Engineer: The target is a peroxiredoxin from Actinomycetes: MMRHARLVAVVVAAAALFAGCSDGQVQRDGDSDRSGYIEGDGAVSTYPPAEREPAPDFSGPLLDGDDTFELADAAGDVVVLNVWGSWCPPCRKEAPGLQAVHEALRDQGVRFVGVNTRDDETAANAFEDEFGITYPSVFDPKGEALLAFRKTVPPGAIPSTLVIDRQGRIAARVLGAISETSLRQLVADIAAEDPTAS

The starting antibody Fv, numbered sequentially along each chain, is: VH: QVQLQESGPGLVKPSQTLSLSCTVSGGSEDDWWLLTSWIRQYPGKGLEWIGYIDFQGETDYNPSLKSRITISQHTSENQFSLKLNSVTVADTAVYYCARPNGGNNSPSRLAIWGQGTMVTVSS VL: QSVLTQPPSASGSPGQSVTISCTGTSSDVEELGFVSWYQHHPGKAPKLIISEDSNRPSGVPDRFSGSKSGNTASLTVSGLQAEDEAEYYCSSLADDDRLVFGGGTKLTVL

In silico complex, binder last:
């Protein structure tokens, strides 16, 4: 039984598939012919593992609570960080998809956190109730906590979504709304990365 | 589909107040939250940012002009206005209004511009 | 006040590539903020061609590309065509999140 020659070929094919997957997703910035990652006029930027920058230190008080979210406490998880406001029409448009991806992936080392900005607690809570949001949000009414991301997320670029890989590096940035299908694919691709290949 | 159109006087005398309006047409109702910026260009020179106003009525102004500028919104008329006090010849320019499109409400991303209106400050 | 410095002119032949630089030179700016690039043909409105350093809006040809490294942003126009002859302006959000424009670059297609 000559099984060793097939194992070598499978290993080589697996490495090629990993590289091909990364190549297929990286160059979607500004492309109007986007496939599955972009809703509306927003832009998806994906970064190859070798080019990723560490996420900055980020923390803030949670909406309607005494607890504090600390990004450093999510090390080892993929973090999906969504900047939103209750007053934001495209935020309302994407909210059902964000919740659906959160529900689908929460037991697989994927952690959602919102950043509620330029808003008030009553309006933010009404938004969460309306859309059934179950992941926590940092309450950032003056945008002070968001300043940690000012090199990544432009002021007023709401909604925005960051995907932070398991090593705490910014792996993707979405400026504008994102569909459930696009977000699920983006997060799944990042969550499936081999940490030894970086 | 979204169009911006500036209007106002073509000629203003020194020391007077320049008043311009920007009329928005053809947008969707989801565009009401977008900021509106004013930019100008002196003939043969570069672009200069004047300021912006967001849907909450909050403004941010170029520091060199801040003491002379008022930007206002008139939501029921789909209009925005710029007032510039105490004009001089240095305020002679083409004036533009501009805004982001509906996917990204950033002041750095002015995707939609009006045609511009020429204003001359002269005695 | 932040200042963005661009070369006053640039030129290239049809089919060549040209790169236009934009450098922050103000005492208040140690790093460029988010950079946008605008194309301005005489008598028309400016057109956004690059935003957030390298994002190309829908409808902008892929021969336009942007990059940023440290305090310098670059617009590259490859495969030059006659219609690319225009003035090009960079803009950046300063450290206080206010918009600043560069002085402009007149691109000539030879």
């Amino acid at each position: 039984m000559m099984r060793h020659a097939r194992l070598v070929a499978v290993v080589v094919a697996a490495a090629a598939l990993f590289a091909g997957c990364s190549d297929g997703q990286v160059q979607r910035d500004g492309d109007s012919d986007r496939s599955g990652y972009i809703e509306g006029d927003g832009a998806v930027s994906t970064y190859p593992p070798a080019e990723r920058e560490p996420a900055p230190d980020f923390s803030g008080p949670l909406l309607d609570g005494d607890d504090t979210f600390e990004l450093a406490d999510a090390a080892g998880d993929v973090v999906v960080l969504n900047v939103w406001g209750s007053w934001c029409p495209p935020c309302r448009k994407e909210a059902p998809g964000l919740q659906a991806v959160h529900e689908a992936l929460r037991d697989q080392g994927v952690r959602f956190v919102g950043v509620n900005t330029r808003d008030d607690e009553t309006a933010a809570n009404a938004f969460e109730d309306e859309f059934g949001i179950t992941y926590p949000s940092v309450f950032d009414p003056k945008g002070e906590a968001l300043l940690a991301f000012r090199k990544t997320v432009p002021p007023g670029a709401i909604p925005s979504t960051l995907v932070i890989d398991r090593q705490g590096r910014i792996a993707a940035r979405v400026l504008g709304a994102i569909s459930e299908t696009s977000l699920r694919q983006l997060v799944a691709d990042i969550a499936a990365e081999d940490p030894t290949a970086s | 589909q979204v169009q911006l159109q500036e209007s106002g006087p073509g000629l203003v005398k020194p020391s007077q107040t320049l008043s311009l309006s920007c009329t928005v047409s053809g947008g969707s109702e989801d565009d009401w939250w977008l900021l509106t910026s004013w930019i100008r260009q002196y003939p043969g020179k570069g672009l200069e940012w004047i300021g912006y106003i967001d849907f909450q009525g909050e403004t941010d102004y170029n520091p060199s002009l801040k003491s002379r500028i008022t930007i206002s919104q008139h939501t029921s008329e789909n209009q925005f206005s710029l007032k510039l006090n105490s004009v001089t010849v240095a305020d002679t320019a083409v004036y533009y209004c501009a805004r982001p499109n509906g996917g990204n409400n950033s002041p750095s991303r002015l995707a939609i511009w009006g045609q511009g209106t020429m204003v001359t400050v002269s005695s | 006040q932040s200042v963005l410095t661009q070369p006053p002119s640039a030129s290239g032949s049809p089919g060549q590539s040209v790169t236009i630089s934009c450098t922050g030179t103000s005492s208040d700016v140690e790093e460029l903020g988010f950079v946008s690039w605008y194309q301005h043909h005489p008598g028309k409105a400016p057109k956004l061609i690059i935003s957030e350093d390298s994002n190309r809006p829908s409808g902008v040809p892929d021969r336009f590309s942007g990059s940023k490294s440290g305090n310098t942003a670059s617009l590259t126009v490859s495969g030059l065509q006659a219609e690319d002859e225009a003035e090009y302006y960079c803009s950046s959000l300063a450290d206080d999140d206010r918009l600043v424009f560069g002085g402009g670059t007149k691109l000539t297609v030879l």

Analyst: All structures and binding outcomes here are computed, not measured.

Engineer: If heavy N105→K + light F34→Y go into the binder, is the complex more or less stable?

Analyst: Much less stable, by prediction. Heavy N105 grazes target P155, G156 and A157, while light F34 lies against target R150 through P154. The variant cannot be placed reliably, so neither substitution can be singled out. We keep the start as our reference.

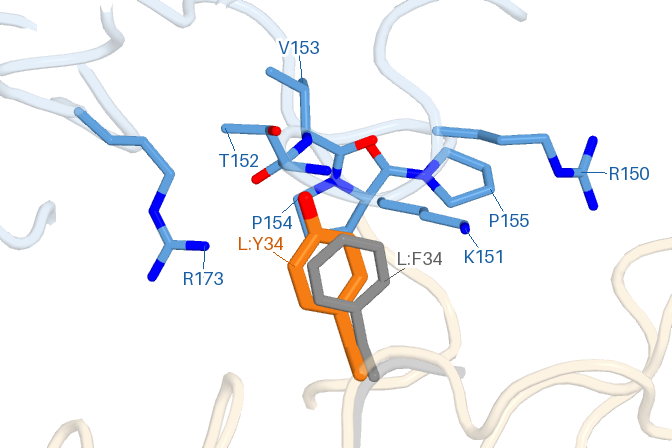
Light F34→Y near target R150 through P155, overlaid on the earlier pose, with the old side chain gray, the new one orange and target residues blue. Throughout, dashed lines are the polar contacts of just the one model drawn; the text follows the consensus of the predictions, so the two can differ.

Engineer: Is heavy N104→G + heavy S106→L an improvement or a regression?

Analyst: A predicted regression. Heavy N104 rests on target A157, whereas glycine only brushes target Y37 and I158. Leucine turns the faint contacts of heavy S106 into packing on target P154 and A157, but the binder moves and heavy D30 loses its salt bridge to target K93. Removing one side chain and enlarging its neighbor may unsettle CDR-H3.

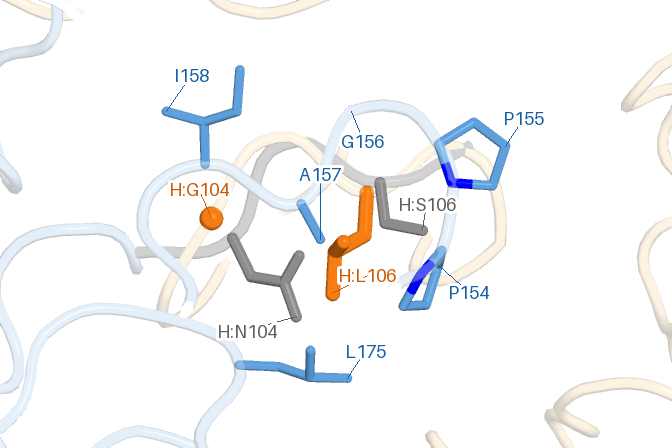
Heavy N104→G + heavy S106→L beside target P154 through I158.

Engineer: Does heavy N101→R improve binding, or is it a liability?

Analyst: Neither; it is predicted to be neutral. The pose moves, but neither side chain at this CDR-H3 position holds a lasting target contact, so the added charge apparently finds no partner. The reference stays.

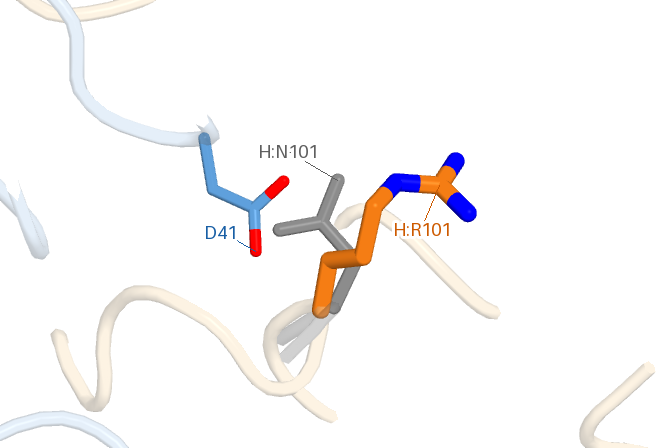
Heavy N101→R with target D41.

Engineer: What happens to stability with heavy D54→E + heavy R109→L?

Analyst: The modelled complex is less stable. Both acids at heavy 54 pair with target R118, and neither residue at heavy 109 engages the target. However, heavy Q56 loses its hydrogen bond to target R118, and light D97 leaves target P155. The longer acid may displace CDR-H2, or leucine may alter CDR-H3 indirectly.

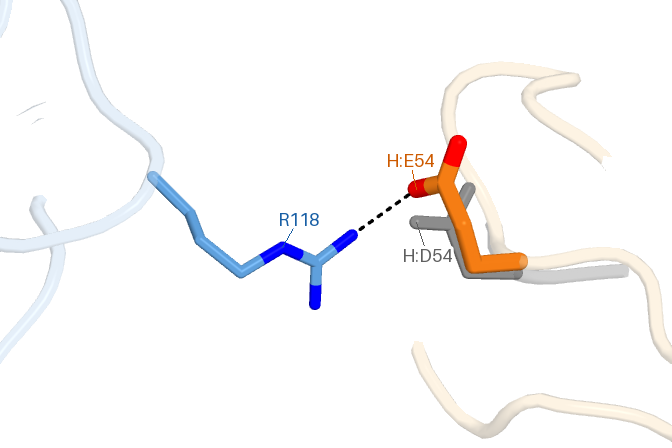
Heavy D54→E beside target R118.

Engineer: How does heavy W33→Y + light F34→Y compare with the reference?

Analyst: On par in the predictions, so it is not adopted. Heavy Y33 covers target W87, P89 and P90, as tryptophan does. Light Y34 keeps the ring's packing and adds hydrogen bonds to the target backbone from R150 to V153, without net benefit. Its tolerance here casts suspicion on heavy N105→K in the first trial.

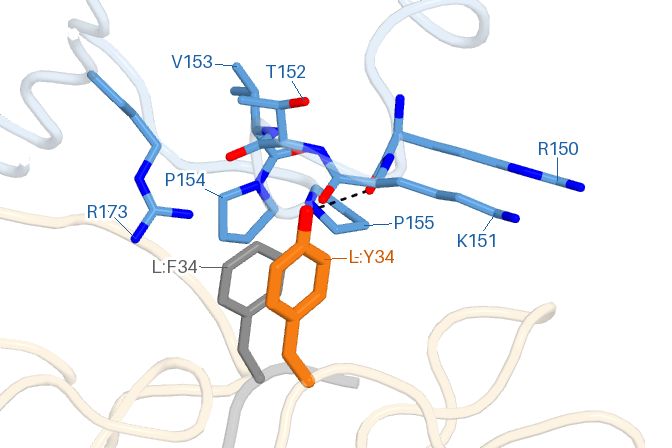
Light F34→Y beside target R150 through P155.

Engineer: Does heavy G103→E + light S58→R help or hurt?

Analyst: It improves predicted binding and becomes the reference. Light S58 has no stable contact, but arginine reaches from CDR-L2 to target G40 and hydrogen-bonds to the backbone of target D41. Heavy 103 remains peripheral, trading faint contacts with target L175 through A177 for P90, P159 and G176. Light N55 gains packing on target A43, while heavy D30's salt bridge to target K93 goes. Broader light-chain contact may help, though neither substitution is isolated.

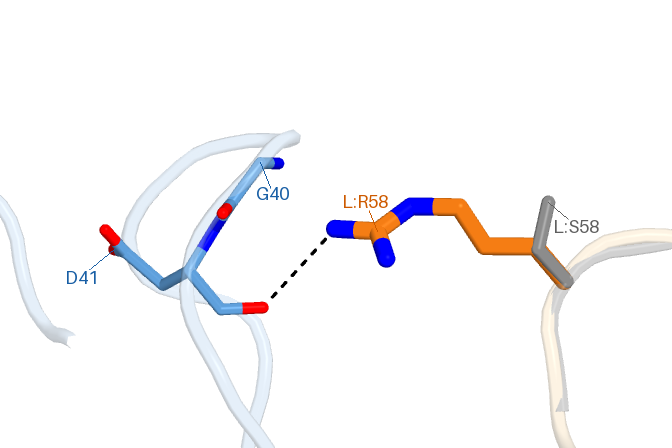
Light S58→R beside target G40 and D41.

Engineer: Would heavy W33→M + light R58→L make the complex more or less stable?

Analyst: Far less stable, as modelled. Heavy W33 now covers target W87 through P90; methionine loses C88 and offers no flat ring to the prolines. Light L58 gives up the contacts with target G40 and D41. Either loss could contribute.

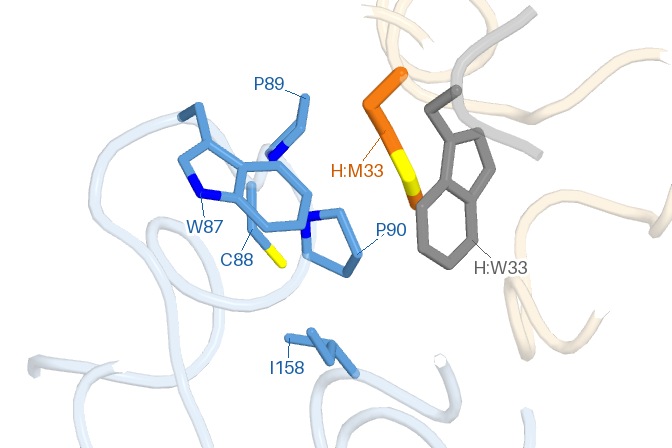
Heavy W33→M beside target W87 through P90 and I158.

Engineer: Is heavy F55→M a step forward or back?

Analyst: A step back in predicted binding. Methionine still touches target W87, but the binder shifts, breaking the hydrogen bonds from heavy Q56 to target R118 and light R58 to target D41. In this reference, a rigid ring against the tryptophan may help hold the pose.

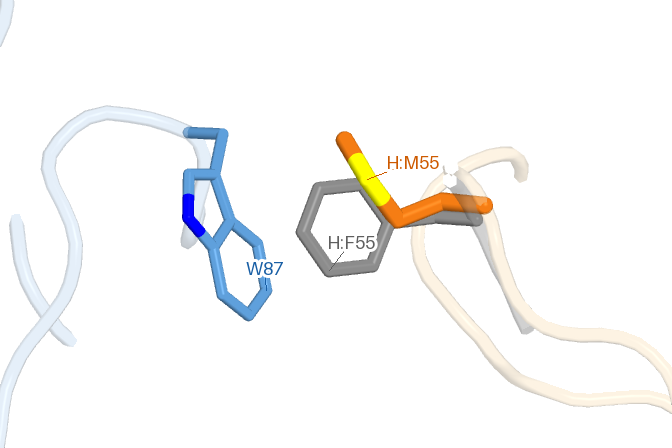
Heavy F55→M beside target W87.

Engineer: Is heavy S106→N + light L93→F an asset or a liability?

Analyst: A large predicted liability. Asparagine presses on target P154 and A157, which serine only skims, and phenylalanine takes over leucine's contact with target P155. New contacts form: heavy N104 with the target P159 backbone, heavy P107 with target P155, and light E31 with target K151. Yet heavy Q56 and light R58 again lose their hydrogen bonds. Two larger residues around one target loop may lever the binder out of place.

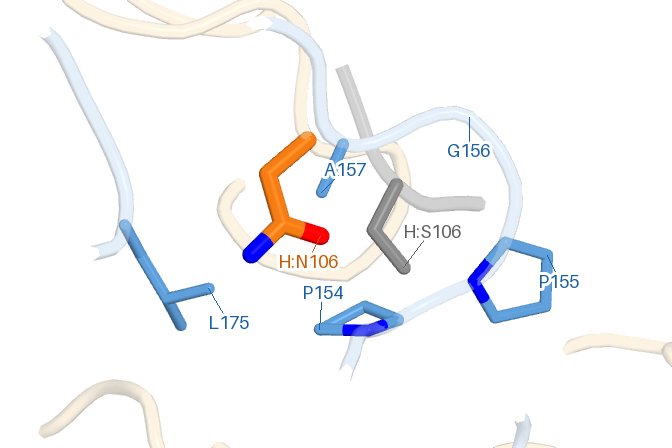
Heavy S106→N beside target P154 through A157.

Engineer: What does heavy Q56→F do to stability?

Analyst: It raises predicted stability, giving a new reference. Glutamine's hydrogen bond to target R118 gives way to packing on both target W87 and R118. An aromatic ring plausibly suits the flat faces of tryptophan and arginine. As the pose adjusts, light D95 gains packing and a salt bridge with target R150, while heavy F55 eases off target W87 and heavy W33 leaves target C88.

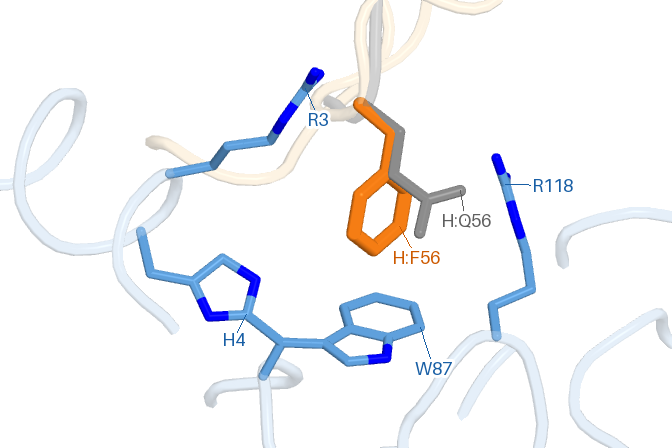
Heavy Q56→F beside target W87 and R118.

Engineer: Is light G33→R + light D95→E better or worse than that reference?

Analyst: Better by prediction, and both carry forward. Light G33 makes no steady contact; arginine packs on target K151 and hydrogen-bonds to the target R150 backbone, despite the nearby like charge. Light E95 keeps the salt bridge to target R150 and adds a backbone hydrogen bond, and its acid may offset the repulsion. Heavy W33 gains target I158 and heavy N104 gains target L175 and G176, although heavy S106 loses contacts with target P155 and A157. The credit belongs to the pair.

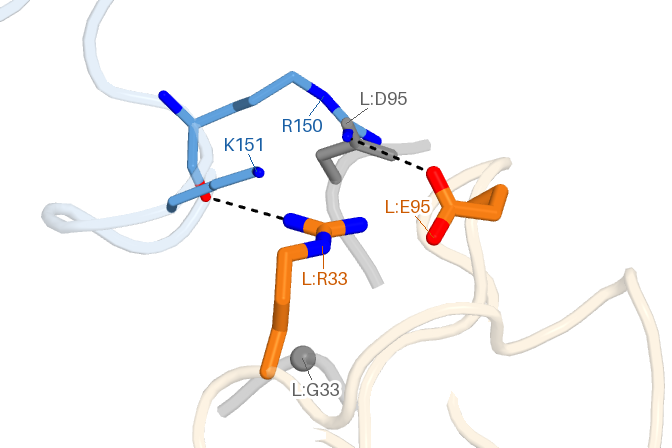
Light G33→R + light D95→E beside target R150 and K151.

Engineer: Does heavy F55→R + heavy S106→D improve binding or weaken it?

Analyst: Neither, in the predictions, so the reference holds. Arginine packs on target W87, which heavy F55 now only grazes. Aspartate keeps target P154 and adds A157, while heavy W33 loses target I158. Heavy 55 may matter less now that heavy F56 covers the tryptophan.

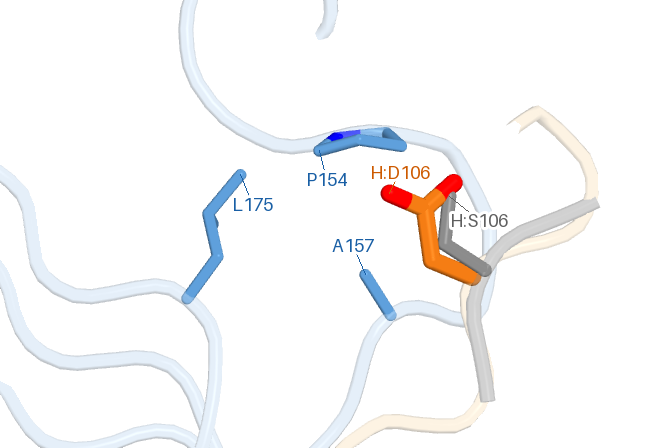
Heavy S106→D beside target P154 and A157.

Engineer: With heavy D30→V + light E95→V, is the complex more or less stable?

Analyst: About equally stable, as computed, and we leave both out. Heavy V30 packs on target P89 just as aspartate does. Light V95 keeps the backbone hydrogen bond to target R150 but loses the salt bridge, and heavy W33 slips off target I158. That salt bridge may be dispensable because light D97 also pairs with target R150.

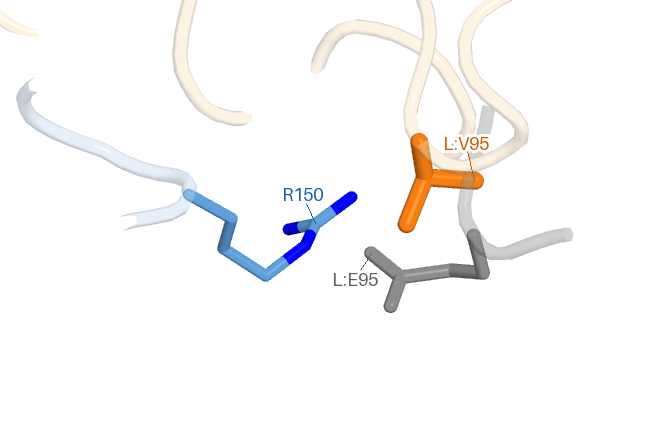
Light E95→V beside target R150.

Engineer: Is heavy E58→D + light R58→S a gain or a regression?

Analyst: Neither; it is predicted to match the reference, which stays. The shorter heavy-chain acid still pairs with target R118. Light R58 by now only brushes target G40, which probably explains why serine, with no steady contact, is tolerated.

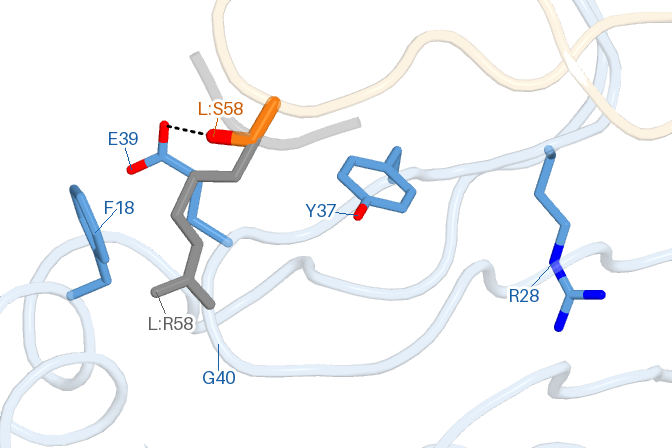
Light R58→S near target Y37, E39 and G40.

Engineer: Does heavy S106→T + light D97→L help, or is it a liability?

Analyst: It is a predicted liability. Threonine trades serine's contact with target P154 for A157. Light L97 still packs on target P155 but cannot keep aspartate's salt bridge to target R150. Light R33 and light E95 also lose their hydrogen bonds there, and light R33 moves near the like charge of target K151. The acid may organize this cluster, though threonine could share the blame.

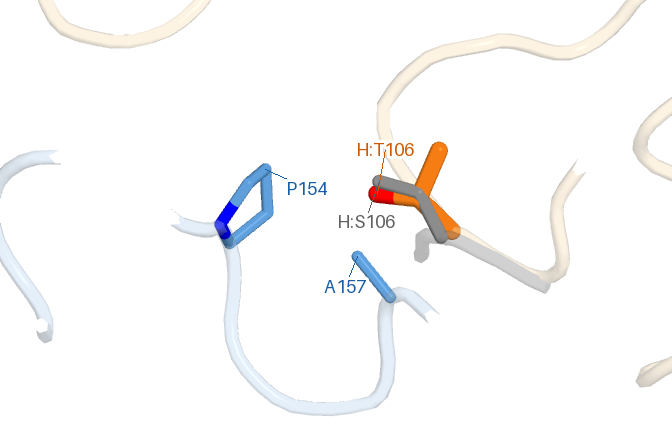
Heavy S106→T beside target P154 and A157.

Engineer: Which design comes out best overall?

Analyst: The one carrying heavy G103→E + heavy Q56→F + light S58→R + light G33→R + light D95→E. It is predicted to bind far better than the start, with a confidently modelled interface: VH: QVQLQESGPGLVKPSQTLSLSCTVSGGSEDDWWLLTSWIRQYPGKGLEWIGYIDFFGETDYNPSLKSRITISQHTSENQFSLKLNSVTVADTAVYYCARPNGENNSPSRLAIWGQGTMVTVSS VL: QSVLTQPPSASGSPGQSVTISCTGTSSDVEELRFVSWYQHHPGKAPKLIISEDSNRPRGVPDRFSGSKSGNTASLTVSGLQAEDEAEYYCSSLAEDDRLVFGGGTKLTVL

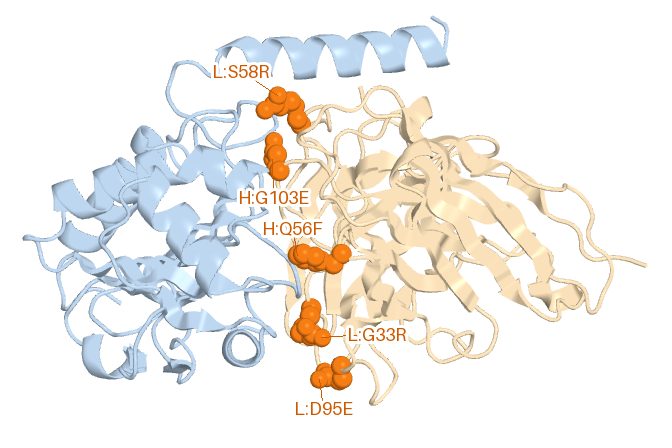
The final complex, with the target pale blue, the binder pale orange and side chains that differ from the start as orange spheres.

Engineer: What does this target want from a binder?

Analyst: The predictions favor aromatic rings at heavy 33 and 56, covering target W87, P89, P90 and R118, with acids at heavy 54 and 58 pairing with that arginine. On the light chain, they favor an aromatic at 34 along target K151 through P154, and acids at 31 and 97 for target K151 and R150. Light R33 with light E95 suits this patch too, though the charge at 95 appears optional.

Around target P154 through P159, they favor keeping heavy N104, N105 and S106 and light L93. Mostly paired trials caution against extra bulk there, stripping the heavy 104 side chain, or losing the heavy 33 ring or light 97 acid. Extra contacts alone do not ensure better predicted binding, especially when the pose shifts and established ones break.